Student: The target is a viral ribonuclease H: MYNIFTDGACRGNPGAASWAFVVYNSSGDEVGHKSGIDGLSTNNAMELEAILSALCHVATNADKYKSVGGVTIHTDSAFCVNVVTQWMDGWQANGWTKKSPGPIKNLEVIKKIHKYWHICGNTVGNVQLAKVAGHSGVRGNERADELCNIALDTMK

The starting minibinder is: MRRREPTRTARNEAELRAILREGYDLAREYAPDGSAWGLRAVVDHEPGQPSRVVISILVPDDVEVAQ

This is the structural model for those sequences.
Amino acid sequence: MYNIFTDGACRGNPGAASWAFVVYNSSGDEVGHKSGIDGLSTNNAMELEAILSALCHVATNADKYKSVGGVTIHTDSAFCVNVVTQWMDGWQANGWTKKSPGPIKNLEVIKKIHKYWHICGNTVGNVQLAKVAGHSGVRGNERADELCNIALDTMK
Amino acid sequence: MRRREPTRTARNEAELRAILREGYDLAREYAPDGSAWGLRAVVDHEPGQPSRVVISILVPDDVEVAQ
């Protein structure tokens, strides 16, 4: 089973922003990473973008992830965990609306996350999203944070 | 409209930073206020390989007019 750690960062909110994910194989070796920059975004948007980018990566490599017994995607964002595991299926079922007033924030990226979450489940099978405590010393979470900071440093 | 620049490679962090700085500077040329708010970039890396970098920039719809 592989492990993917994700993170998002933003200088201000909104502000210059970045996201990252890092991939570890079953032996705990880093086998790849991806990061991105957005010149103006928010922290929650970047946390979601990291999840979406990880899901797209898994979907593109579904045969590999299935052959290794699946993948756990890790985030320190309680917001992302709530979106993916509690909220988005209900929103999709009722036409992408919520019962409380106002629009669903980040709706376009959340629609894509919903699509790829279910693609990954159907093609890989064992795909999990897990909460990691921020600043807990977990190697993969620290590495994702480092990648975000490297990306942000170019926008000072 | 968002314009994607050709994919580039970076062998180390110094080359990566230089490429991203070029994208930052280019994005500022298109922004009315001189900011880099239209910049997006994606960096993809596997151990033992150069990083692959794609920069995209938000440009005004009429920038490509030849006349």

Tutor: All the structures and binding effects here are computed, not measured.

Student: Binder A36 sits in a loop and only grazes target G39. What does A36R do?

Tutor: The mutant is predicted to bind far more weakly. The arginine hydrogen bonds to the backbone of target M155, but this loop may not accommodate a long side chain.

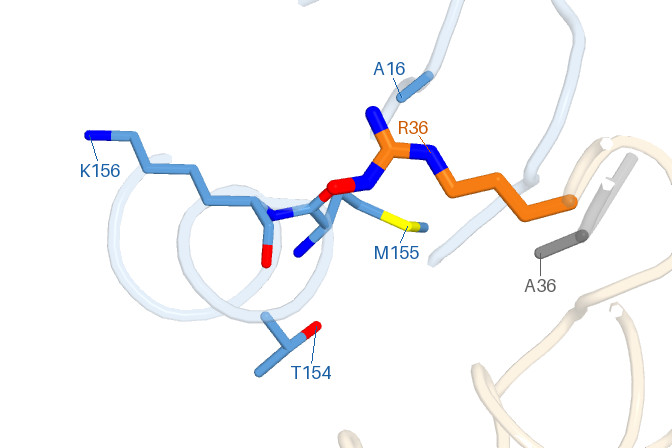
A36R beside target T154, M155 and K156, with the old side chain gray, the new one orange and target residues blue. Here and below, any dashes link polar atoms that lie close in one sampled model; the description keeps to bonds found in a majority of the models.

Student: A41, on the binder's third strand, packs against target I37 and shares a backbone hydrogen bond with it. What about A41L?

Tutor: Predicted binding is much worse, and no reliable pose emerges. Leucine probably crowds I37, keeping the paired strands apart.

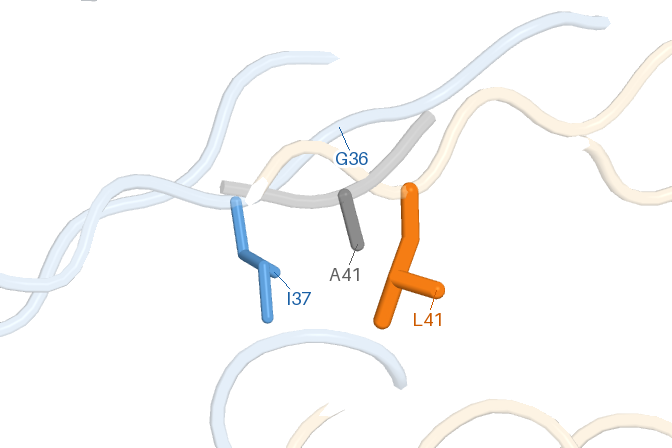
A41L with target G36 and I37.

Student: L20, in the binder's first helix, rests against target I37 and T154. And L20S?

Tutor: It is predicted to bind far worse, with its placement uncertain. Small, polar serine presumably leaves that hydrophobic patch uncovered.

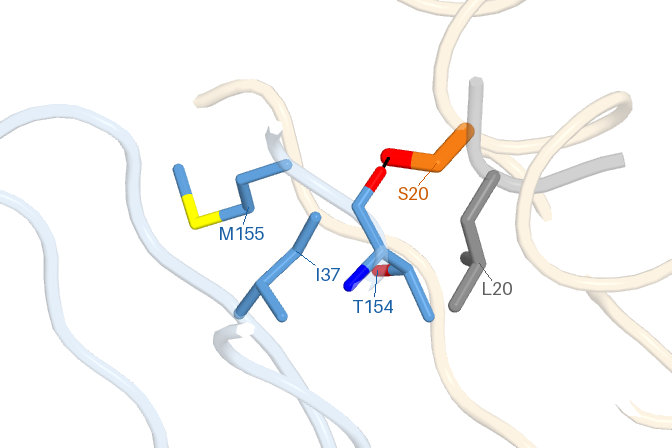
L20S with target I37, T154 and M155.

Student: How about V42H, where the binder's strand valine lies against target K34?

Tutor: Much weaker binding is predicted, with no dependable pose. Valine favors strands and suits lysine's hydrocarbon stem, while a bulkier, polar ring likely does both less well.

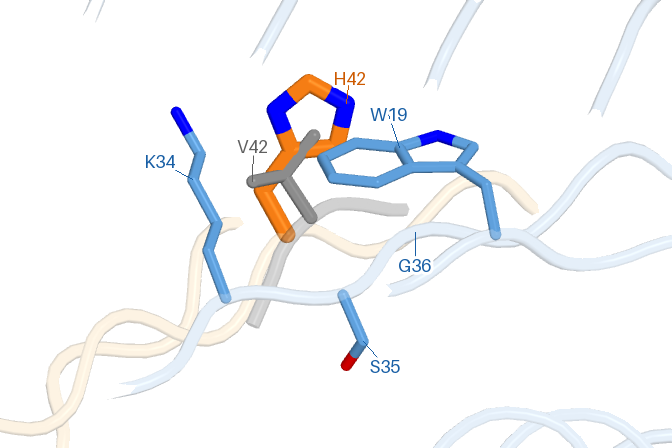
V42H with target W19, K34, S35 and G36.

Student: R17, in the binder's helix, forms a salt bridge with target D153. What happens with R17Y?

Tutor: This mutant is predicted to bind more weakly. Tyrosine packs against target T154, and binder V42 gains contact with target W19, but these apparently cannot repay the lost charge pair.

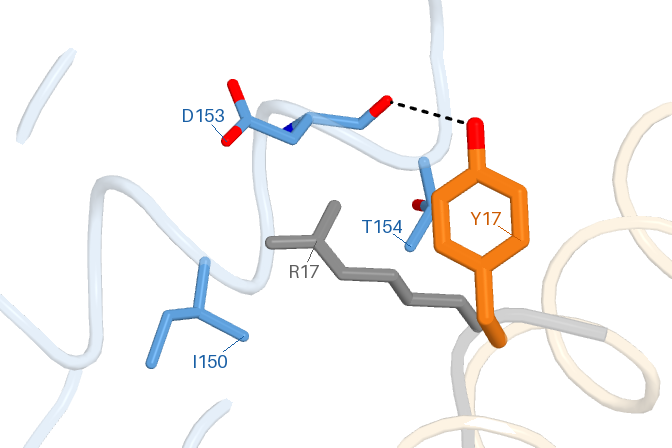
R17Y with target I150, D153 and T154.

Student: R40, on the binder's strand, both leans on target D38 and forms a salt bridge with it. What of R40N?

Tutor: It is predicted to bind much worse. Asparagine hydrogen bonds to the backbone of target I37 instead. Losing the positive charge opposite D38 is probably part of the cost.

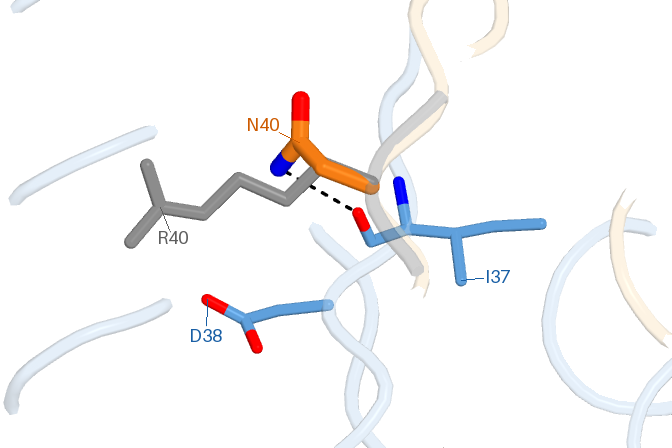
R40N with target I37 and D38.

Student: Back at binder A41, which lies against target I37, how does A41K fare?

Tutor: The prediction is far weaker binding, with no trustworthy pose. Both leucine and lysine fare badly, suggesting there is room only for a small side chain.

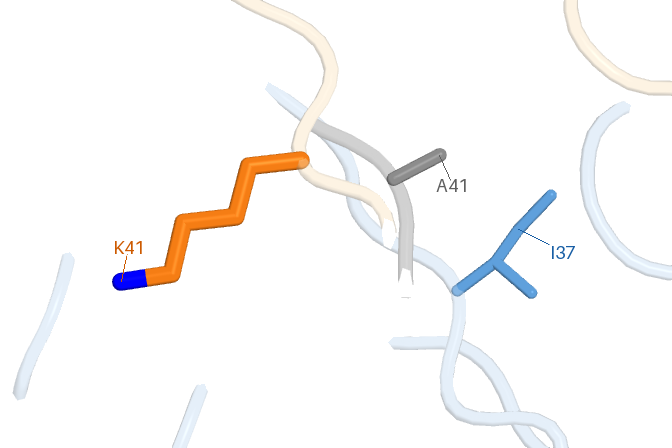
A41K with target I37, the mutant overlaid on the starting design's pose.

Student: P47, in the loop after the binder's strand, touches target V31. What does P47K do?

Tutor: It is predicted to bind more tightly and becomes the current lead. K47 keeps the packing and adds a backbone hydrogen bond with V31, while binder R21 gains one to the backbone of target K156. Proline has no amide hydrogen to donate, so replacing it may let the strand pairing extend.

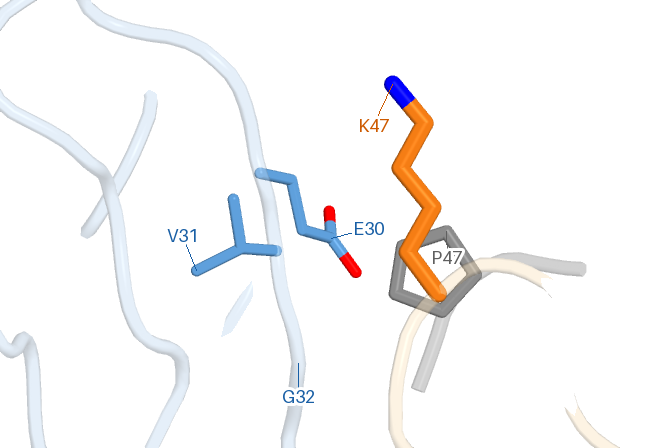
P47K with target E30, V31 and G32.

Student: Suppose that R21, the binder helix residue bonded to target K156's backbone, undergoes R21W?

Tutor: The mutant is predicted to bind worse than the current lead. Tryptophan packs against K156, but the hydrogen bond goes, as does binder R17's salt bridge with target D153. Those polar links seem worth more than the ring's packing.

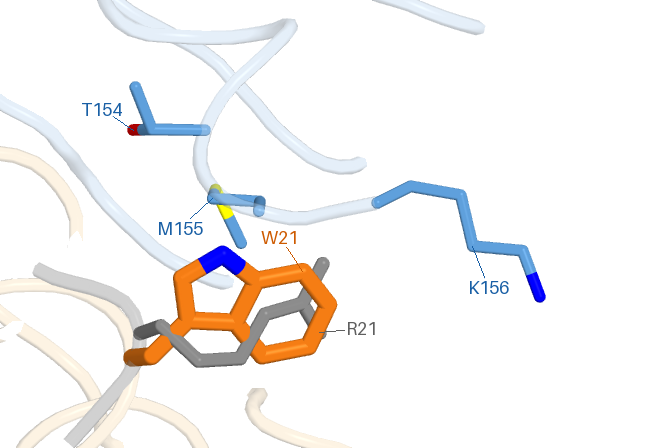
R21W with target T154, M155 and K156.

Student: H45, on the binder's strand, packs against target H33 and pairs with its backbone. What about H45F?

Tutor: Predicted binding is far weaker, and the pose becomes uncertain. Histidine's smaller ring or its polar nitrogens may matter here.

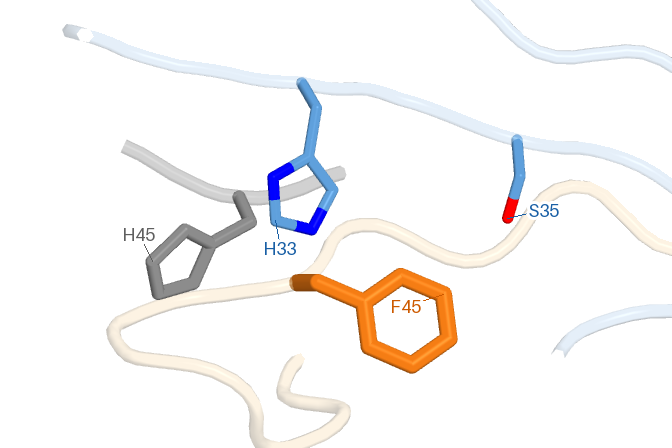
H45F with target H33 and S35.

Student: In the current lead, binder A36 just brushes target G39 and M155. And A36Q?

Tutor: That is predicted to bind much worse. Glutamine packs against M155, while binder L39 loses its own contact there. Together with arginine's result, this suggests the loop position should stay small.

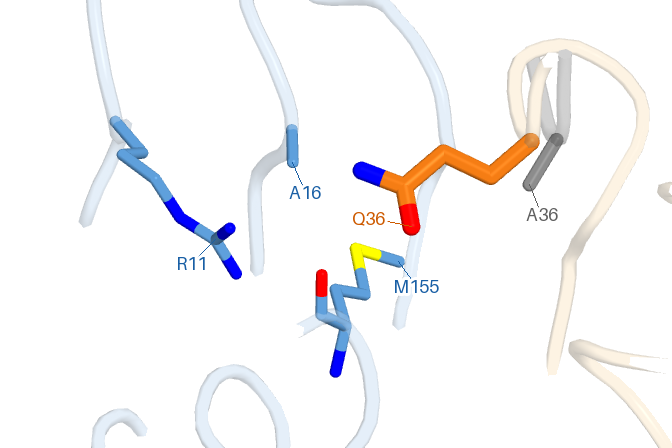
A36Q with target R11, A16 and M155.

Student: L39, on the binder's strand, packs against target I37 and M155 and has a backbone hydrogen bond with target G39. What does L39Y do?

Tutor: It is predicted to bind better, so the current lead is now P47K+L39Y. Tyrosine keeps those contacts, and binder R17 gains packing against target I150 and T154. The larger side chain may help seat the neighboring helix.

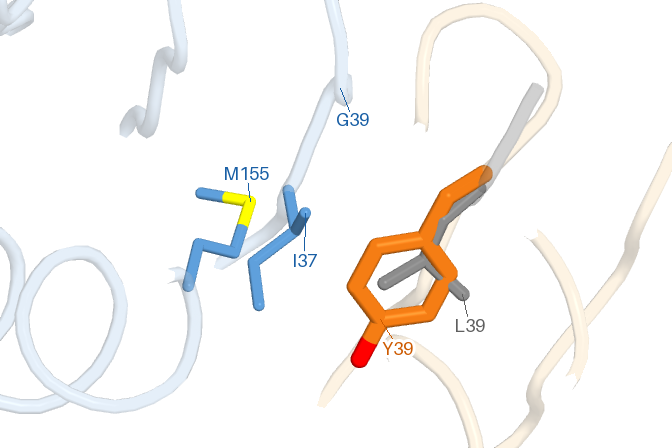
L39Y with target I37, G39 and M155.

Student: D44, on the binder's strand, lies against target K34. How about D44N?

Tutor: Predicted binding is essentially unchanged, and the current lead stays. Asparagine only skims target H33 and K34, so neither the aspartate's charge nor its packing appears essential.

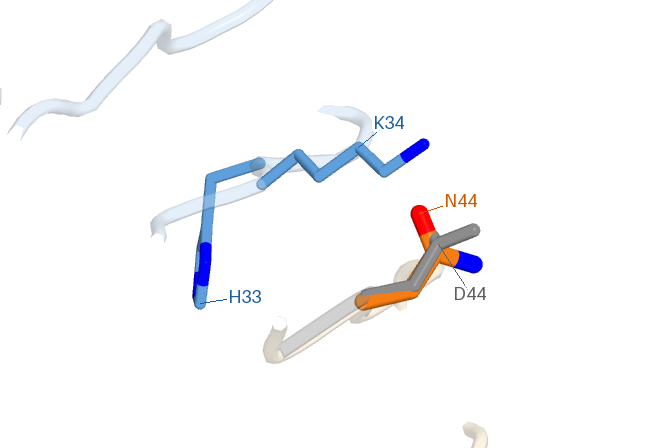
D44N with target H33 and K34.

Student: What about H45Y, at the binder histidine that packs and pairs with target H33?

Tutor: It is predicted to bind far more weakly. Tyrosine still touches H33, but the backbone hydrogen bond is lost. Binder A36 and Y39 gain packing on target G39, and binder V42 on target W19. However, binder E13 and R17 leave target I150, and the bridge to target D153 breaks. As phenylalanine also fares badly, a larger ring probably disturbs the strand pairing.

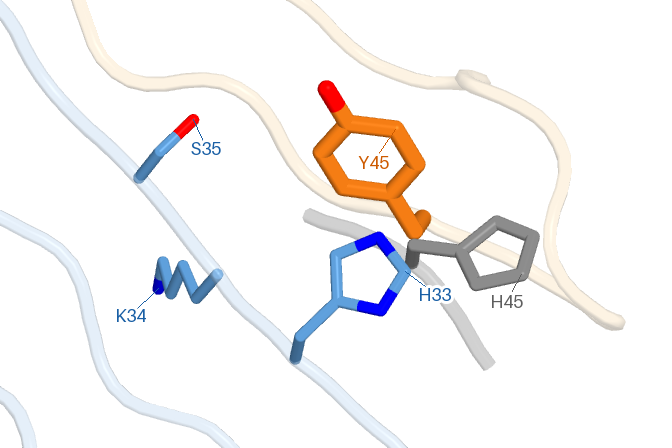
H45Y with target H33, K34 and S35.

Student: Binder L20 still covers target I37 and T154. What happens with L20F?

Tutor: The mutant is predicted to bind about as well as the current lead, which stays. Phenylalanine also reaches target A151, and binder A36 and Y39 settle against target G39. Given serine's result, the site seems to need hydrophobic bulk, with leucine supplying enough.

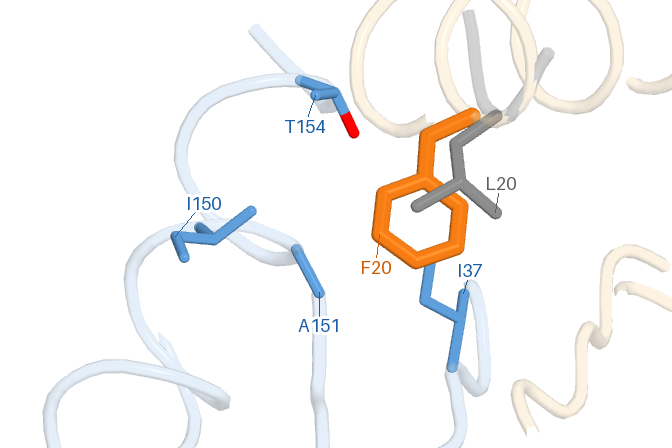
L20F with target I37, I150, A151 and T154.

Student: V43, on the binder's strand, shares a backbone hydrogen bond with target S35. And V43H?

Tutor: Weaker binding is predicted. That bond survives, and binder Y24 gains one to target M155's backbone, so the contacts don't explain the drop. Valine's preference for strands may contribute.

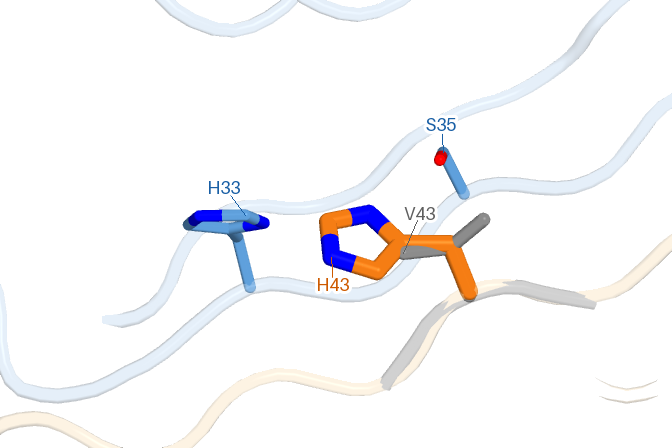
V43H with target H33 and S35.

Student: Binder Y39 packs against target I37 and M155 and pairs with target G39's backbone. What does Y39F do?

Tutor: It is predicted to bind worse. Phenylalanine keeps those contacts and adds target T154, but binder E13 and R17 lose target I150, and R17's bridge to target D153 disappears. Tyrosine outdoes both leucine and phenylalanine, so its hydroxyl seems to matter, although no target hydrogen bond to that group appears.

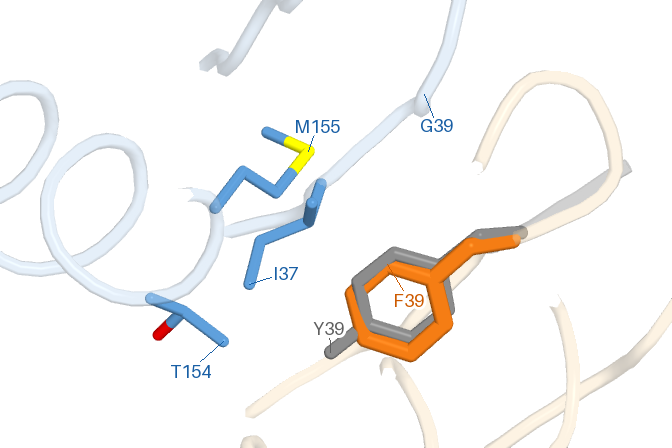
Y39F with target I37, G39, T154 and M155.

Student: Binder R40 holds its salt bridge with target D38. How does R40A fare?

Tutor: This mutant is predicted to bind more weakly. Alanine hardly reaches target I37 or D38. Both neutral replacements lose ground, pointing to the charge pair, though the contacts don't explain asparagine's larger drop in the starting design.

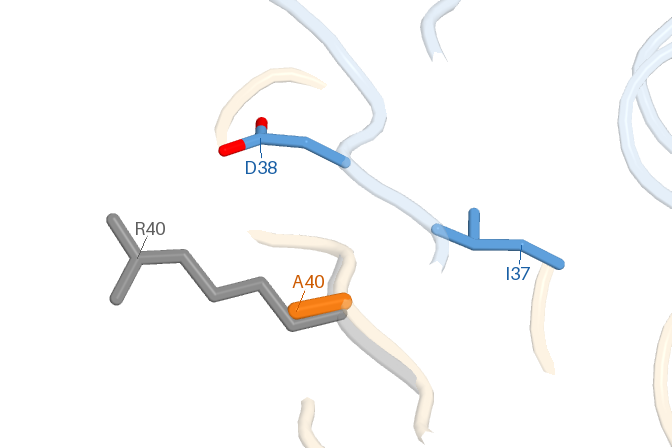
R40A with target I37 and D38.

Student: Which design comes out best overall?

Tutor: P47K+L39Y, which has a confidently modelled interface and is predicted to bind far more tightly than the start: MRRREPTRTARNEAELRAILREGYDLAREYAPDGSAWGYRAVVDHEKGQPSRVVISILVPDDVEVAQ

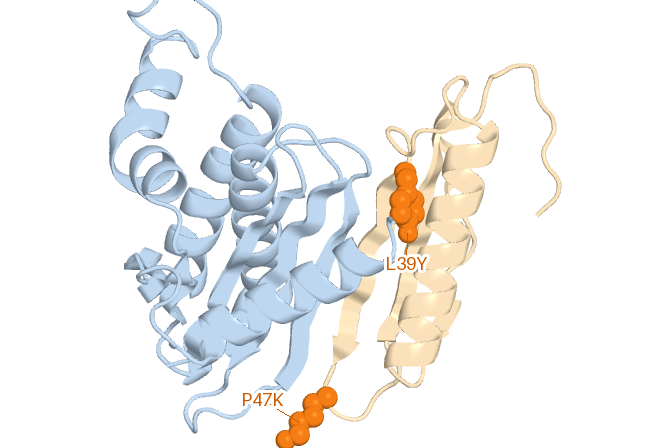
The final complex, with the target pale blue, the binder pale orange and the side chains changed from the start as orange spheres.

Student: So what does this target want from a binder?

Tutor: The predictions favor a strand that pairs with the target's backbone at V31, H33, S35, I37 and G39. Along the binder, they favor tyrosine at 39, arginine at 40 facing target D38, little alanine at 41, valines at 42 and 43, and histidine at 45. Lysine beats proline at 47, probably by freeing the backbone to bond, while 44 accepts aspartate or asparagine.

They also favor a helix lying against the target's C-terminal end. That means leucine or phenylalanine at binder position 20 over target I37 and T154, with arginines at 17 and 21 reaching target D153 and the backbone of target K156.

In the binder, they argue against long side chains at 36 or 41, histidine at 42 or 43, larger rings at 45, a small polar residue at 20, and giving up any of those arginines. A new contact often fails to repay a lost salt bridge or disturbed strand pairing.